Design review of a minibinder against a Fulvivirga RNA 2',3'-cyclic phosphodiesterase

The binder covered a patch of strands and surrounding loops on the RNA 2',3'-cyclic phosphodiesterase from Fulvivirga, a surface that mixes aromatic, polar and charged side chains. All structures and shifts in binding described here were computed, and none was checked by experiment.

Target sequence: MKDLDLYFIAIIPPNPIKEVAQQWKEYFSEKYNSKAALKSPPHITLHMPFKWKEEKENRIFEALEKTASSSYTFDLVMNGFGAFEPRVIYMALNKPEGLSLLYKHLATVMKKELNIFNSDYKNRGYHPHLTVAFRDLKKAKFAEAWSEFQEKEYEANFKVHHFHLLKHNGKNWENYKAFELIQ

Starting binder, 69 residues: MKKTLKDFLTEEEIKLLKKVIKEFGLDEELTEKVAVKFFEKNPGVGLFTFLDHYGDDINEDLKDAYEDY

The two are predicted to dock like this:
């Protein structure tokens, strides 16, 4: 059997934000029977999932080091909650220029070095968010949950010092390797 | 009028979507129908956001999502 590993690339917020986000994911599991978000740590996606040969994993590391070594740290501000119909609820955040630049640079390096495509950013804006429920949040539960969260307040900020490569272990996503931005 | 992928995505984005569908073993017709509904209901978001939530190989979840629309 030919083995391709599954990866994606994201910012993982520091504590206490990570702990708060994890608690909301658990809350959705308990109250709204939505467990899909528990398969990953709290994260803000930079690059959608992709498959890659395990034996060539160092090529991913090299591409991500190249991206990180030319990208500066920036602040992120989290404010309240949002939704994507019919079944996604997320913690909302801003899109500072530093995040937009990192997203674009990462997409460029991944395409150039690995021939892996993220998305066409020319016609659509990147809409960063931290998902706390999705996929198995059913219609009636989504409506109930969104009525609770639509006006719920949460404010936080943090400086992004690194981003992460996540790797799927067959059951869950693991925070696999960190890549440090320039200060 | 019934909307299609072309109403929301460029030709290059549609090619990317089809590539992801094949790579992850998704049902093409189902995935495209869910995508159209997603873009209709969530104006201003694009292919990246759709794939972030629906792009790994779980056709059962796509079917459930389509039925919820």
């Amino acid at each position: 059997m030919k083995d391709l590993d599954l990866y994606f690339i994201a910012i993982i917020p520091p504590n206490p934000i990570k702990e708060v986000a994890q608690q909301w994911k658990e809350y959705f599991s308990e109250k709204y029977n939505s467990k899909a978000a528990l398969k990953s740590p709290p994260h803000i996606t930079l690059h959608m999932p992709f498959k890659w040969k395990e034996e060539k994993e160092n090529r991913i590391f090299e591409a991500l080091e190249k991206t990180a070594s030319s990208s500066y740290t920036f602040d992120l501000v989290m404010n309240g909650f949002g939704a994507f119909e019919p079944r996604v609820i997320y913690m909302a955040l801003n899109k500072p220029e530093g995040l937009s630049l990192l997203y674009k640079h990462l997409a460029t390096v991944m395409k150039k070095e690995l021939n892996i495509f993220n998305s066409d950013y020319k016609n659509r804006g990147y809409h960063p968010h931290l998902t706390v429920a999705f996929r198995d949040l059913k219609k009636a539960k989504f409506a109930e949950a969104w009525s609770e969260f639509q006006e719920k307040e949460y404010e936080a900020n943090f400086k992004v010092h690194h981003f992460h490569l996540l790797k799927h272990n067959g059951k869950n996503w693991e925070n696999y390797k960190a890549f440090e931005l320039i200060q | 009028m019934k909307k299609t992928l072309k109403d929301f995505l460029t030709e290059e984005e549609i090619k990317l979507l089809k590539k992801v569908i094949k790579e992850f073993g998704l049902d093409e017709e189902l995935t495209e129908k869910v995508a159209v509904k997603f873009f209709e209901k969530n104006p201003g978001v694009g292919l990246f956001t759709f794939l972030d939530h629906y792009g790994d190989d779980i056709n059962e979840d796509l079917k459930d999502a389509y039925e919820d629309y």

Each variant was made from the best design so far, the incumbent, and compared with it. Changes always refer to binder residues.

Variant 1. It would seem that E13K with N42I left predicted affinity far lower. Binder E13, in helix 1, had formed a salt bridge with target R124, while binder loop residue N42 had rested on target F84 and hydrogen-bonded to the E85 backbone. The variant could not be placed reliably on the target. Charge repulsion and a lost hydrogen bond were both plausible causes.

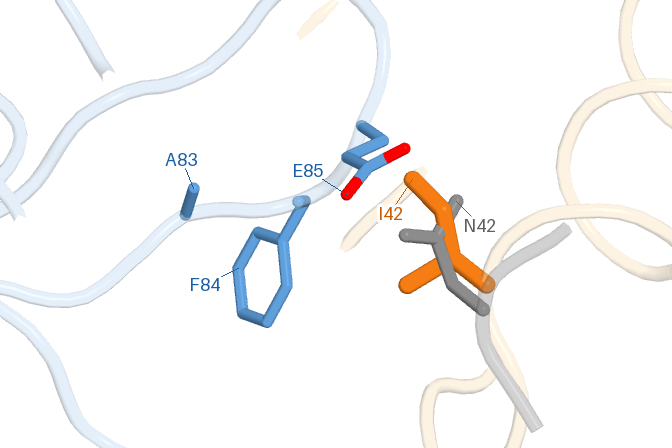
N42I beside target A83, F84 and E85, with the old side chain gray, the new one orange and target residues blue. In every panel, a dashed line is a polar contact in that particular model; a bond that most other predictions lack is treated as absent in the text.

Variant 2. D68E left modelled binding about the same, and the incumbent stayed. In helix 4, the longer acid kept the salt bridge to target R87 and the hydrogen bonds with K139, and lay against K138 instead of P86. Binder D64 lost its backbone hydrogen bond to target R87. The extra reach apparently just rearranged similar contacts.

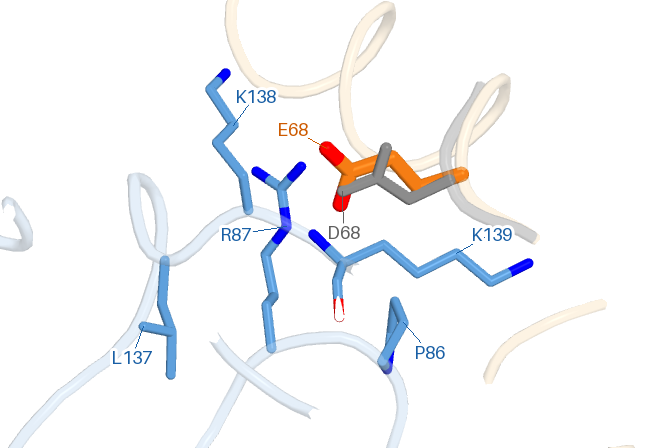
D68E with target P86, R87, K138 and K139.

Variant 3. With N42Q, the binder was predicted to bind much as before, and the change was not kept. Glutamine offered the same amide group, preserving the contact with target F84 and the hydrogen bond to the E85 backbone. Gains and losses elsewhere may have cancelled.

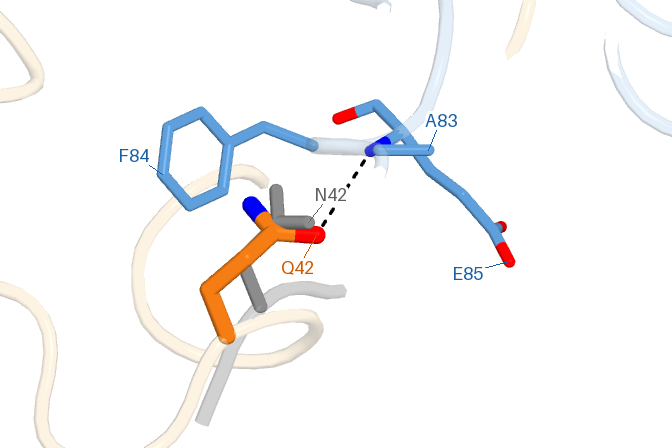
N42Q with target A83, F84 and E85.

Variant 4. F48S with Y69F appeared to raise predicted affinity, and both entered the incumbent. In helix 3, F48 had lain among target residues including T45, Y103 and Y126. Serine instead hydrogen-bonded to target D120 through both side chain and backbone, and binder G46 gained a backbone hydrogen bond with target G125. The smaller residue may have let the chains approach more closely. At the binder's end, F69 stayed on target P86 but lacked the hydroxyl to bond with the E85 backbone. Neither change was tested alone.

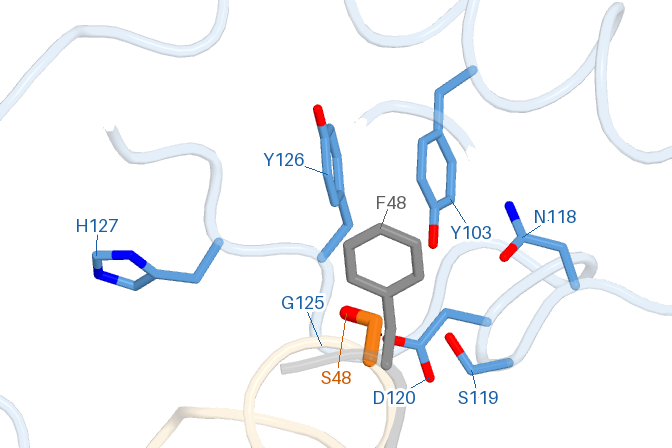
F48S with target Y103, N118, S119, D120, G125 and Y126.

Variant 5. D68Q strengthened modelled binding and was carried forward. The neutral amide gave up the salt bridge to target R87 and hydrogen-bonded to the backbones of target P86 and L137. R87 also parted from binder D64 and engaged binder H53, Y54 and D57. Since the similarly sized glutamate had not helped on the earlier incumbent, the amide probably mattered more than the length.

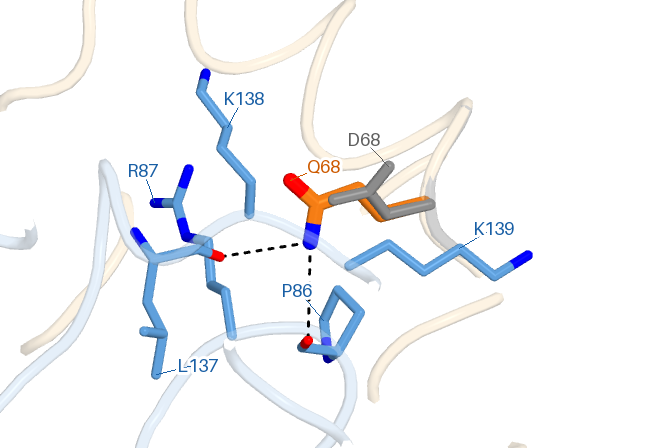
D68Q with target P86, R87, L137, K138 and K139.

Variant 6. Given L16I and D61E, the binder was expected to bind more readily, and it became the incumbent. In helix 1, isoleucine retained leucine's contact with target S119 but not with M48. In helix 4, glutamate formed a salt bridge with target R135, just as aspartate had. These contacts did not explain the gain.

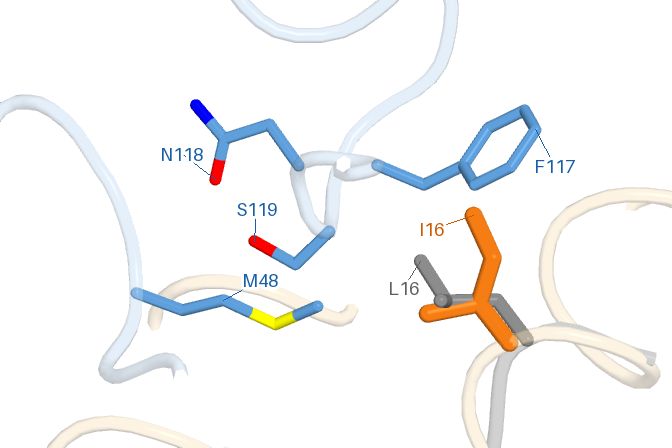
L16I with target M48, F117, N118 and S119.

Variant 7. K41Y seemed to leave predicted affinity where it was, and was set aside. The helix 2 lysine had only grazed target E85, whereas tyrosine lay against it. An aromatic ring probably gained little from an acidic neighbor.

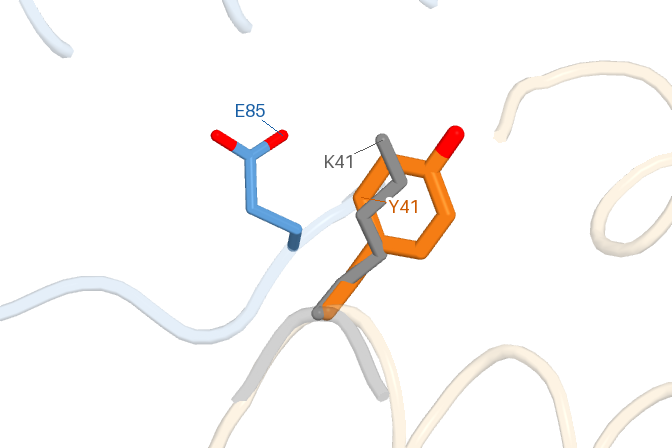
K41Y with target E85.

Variant 8. D52L weakened computed binding and was dropped. The helix 3 aspartate had sat against target T45 and H129; leucine kept T45 but exchanged H129 for M48. Binder H53 lost its packing against target T131, and binder F8 its backbone hydrogen bond to target R124. A small polar residue seemed better suited to the threonine and histidine here.

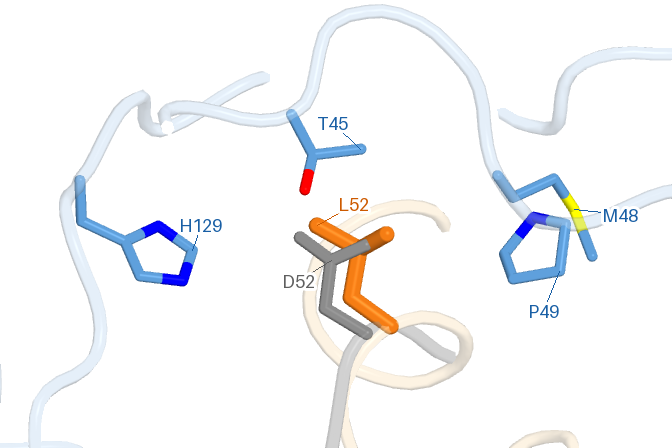
D52L with target T45, M48, P49 and H129.

Variant 9. With E13K and H53V, the binder was predicted to bind far less readily, so the incumbent stood. H53, in helix 3, had fitted among target F84, V88 and F134 while hydrogen-bonding to H129 and T131. Valine touched only V88. Binder K13 formed a salt bridge with target D120 but gave up glutamate's links to Y121 and R124. Losing the histidine looked costly, although E13K had now featured in two large setbacks and could have shared the blame.

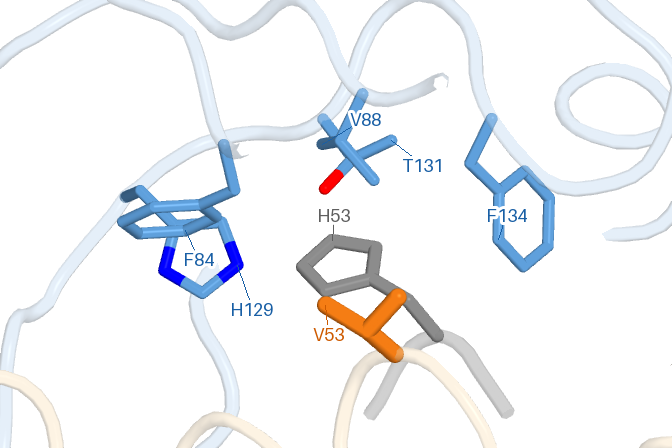
H53V with target F84, V88, H129, T131 and F134.

Variant 10. It would seem that I16Y with K41L left predicted affinity much lower, and neither was kept. Where isoleucine had touched target S119, tyrosine reached M48 and F117 and hydrogen-bonded to the F117 backbone. Binder L41 lay against target E85, which lysine had hardly reached. The added contacts did not account for the loss, though crowding by the ring or a nonpolar group beside an acid may have contributed.

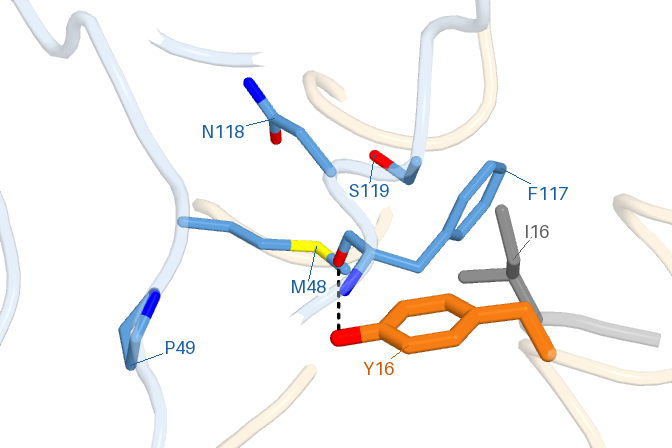
I16Y with target M48, F117 and S119.

Variant 11. L51T with D57E weakened modelled binding, leaving the incumbent in place. In helix 3, threonine traded a hydrophobic contact with target M48 for a hydrogen bond to S119. In the following binder loop, D57 had formed salt bridges with both target R87 and R135, but glutamate kept only the bridge to R87. Either loss could have mattered, as could the backbone hydrogen bonds lost by binder F8 and H53.

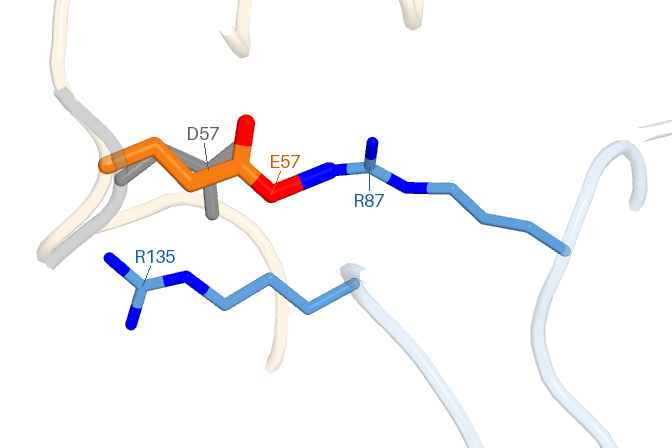
D57E with target R87 and R135.

Variant 12. Carrying H53D and D56I, the binder was expected to bind less readily, and the pair was discarded. Aspartate preserved the hydrogen bonds to target H129 and T131 and the contact with V88, but no longer reached F84 or F134. Binder loop residue 56 exchanged a salt bridge with target R135 for contact with P49. The setback was milder than in variant 9, which fitted a role for those hydrogen bonds, although the accompanying changes differed.

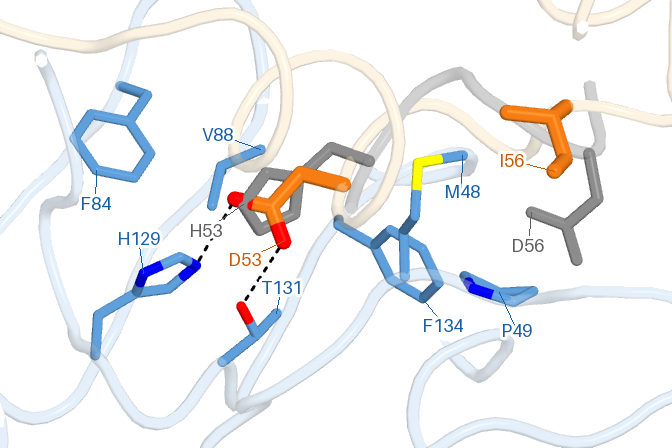
H53D and D56I with target P49, F84, V88, H129, T131 and F134.

Variant 13. F24A with L47N appeared to leave predicted affinity higher, and both were adopted. Alanine gave up the helix 1 contacts with target L6 and K51. In helix 3, leucine had simply rested on target S119; asparagine kept that contact, hydrogen-bonded to the S119 backbone and bonded through its own backbone to D120. Binder E12 also came against target Y121. A firmer hold on this loop was a plausible cause, but the two changes were not separated.

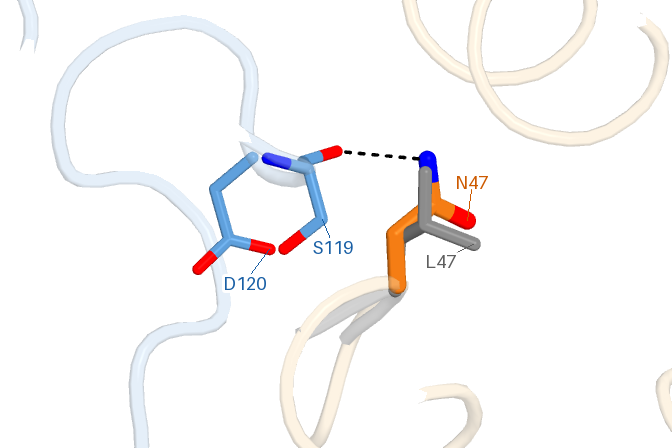
L47N with target S119 and D120.

Variant 14. I16S with N42D greatly weakened computed binding and was dropped. Isoleucine had sat against target S119, whereas serine only brushed that area, and binder N47 lost its hold on S119 too. Binder D42 stayed on target F84 but lost the hydrogen bond to the E85 backbone, presumably because a carboxylate cannot donate one. It also put negative charge near that acidic residue.

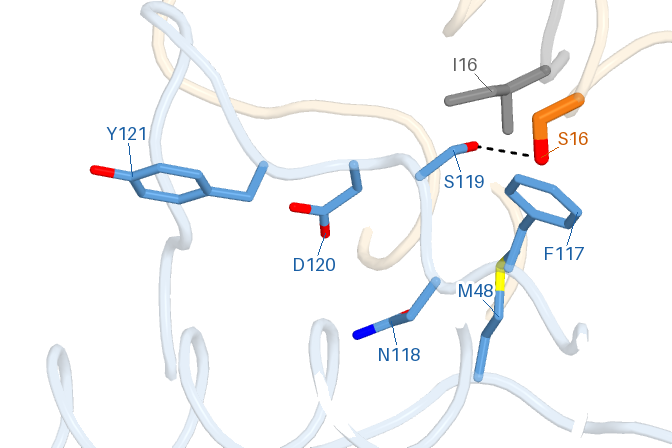
I16S with target M48, F117, S119 and Y121.

Variant 15. With F69M, the binder was predicted to bind less readily, so phenylalanine stayed. Methionine still touched target P86, but binder Q68 exchanged its hydrogen bonds to the target P86 and L137 backbones for one to K139. Binder E61 lost its salt bridge with target R135. The rigid ring may have steadied the end of helix 4 better than a flexible chain.

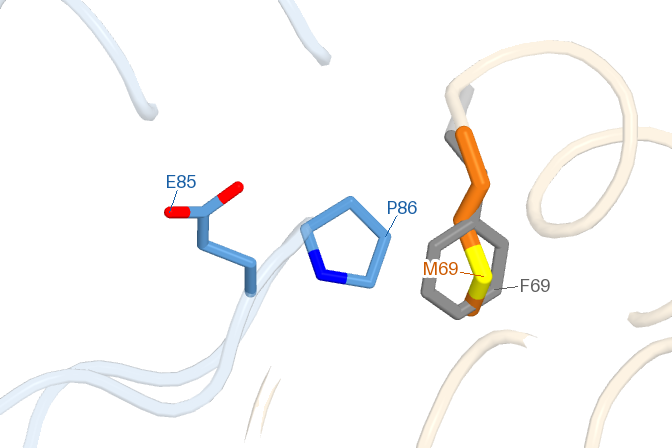
F69M with target E85 and P86.

Variant 16. S48K with F69V seemed to leave predicted affinity far lower, and the incumbent held. Serine had hydrogen-bonded to target D120, and phenylalanine had covered target P86. No dependable model of the new complex emerged, so any reason was tentative. Lysine may have disturbed the close polar fit, while valine may have been too short to replace the ring.

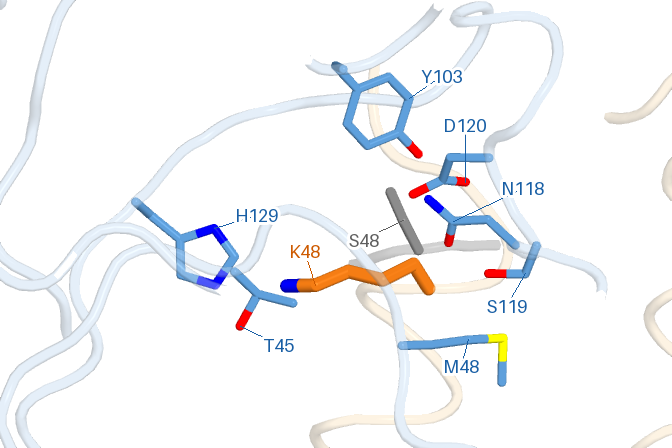
S48K with target T45, M48, Y103, S119, D120 and H129.

The best design was variant 13, which carried L16I, F24A, L47N, F48S, D61E, D68Q and Y69F. It was predicted to bind far better than the starting binder, and its interface was modelled with confidence.

Final sequence: MKKTLKDFLTEEEIKILKKVIKEAGLDEELTEKVAVKFFEKNPGVGNSTFLDHYGDDINEELKDAYEQF

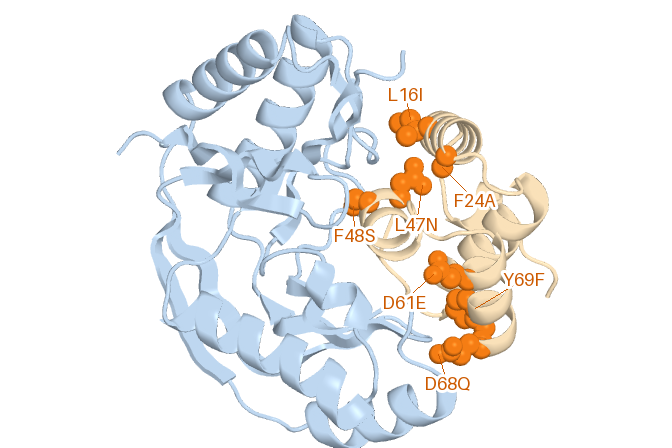
The final complex, with the target pale blue, the binder pale orange and side chains that differ from the start as orange spheres.

The predictions favored a binder whose helix 3 met the target with polar groups. H53 offered both a ring for target F84, V88 and F134 and hydrogen bonds to H129 and T131, with binder D52 alongside. Binder N47 and S48 held the target loop at S119 and D120. Acids at binder positions 13, 56, 57 and 61 paired with the target arginines R124, R135 and R87. Amides at binder positions 42 and 68 bonded to target backbone, an aromatic ring at 69 covered target P86, and a medium-sized hydrophobic residue suited position 16.

The predictions went against leucine at binder position 52 and methionine at 69, each tested alone. On the weaker evidence of paired changes, they also went against reversing the charge at 13, removing the amide at 42, replacing H53, putting lysine at 48, and making residue 16 much larger or smaller.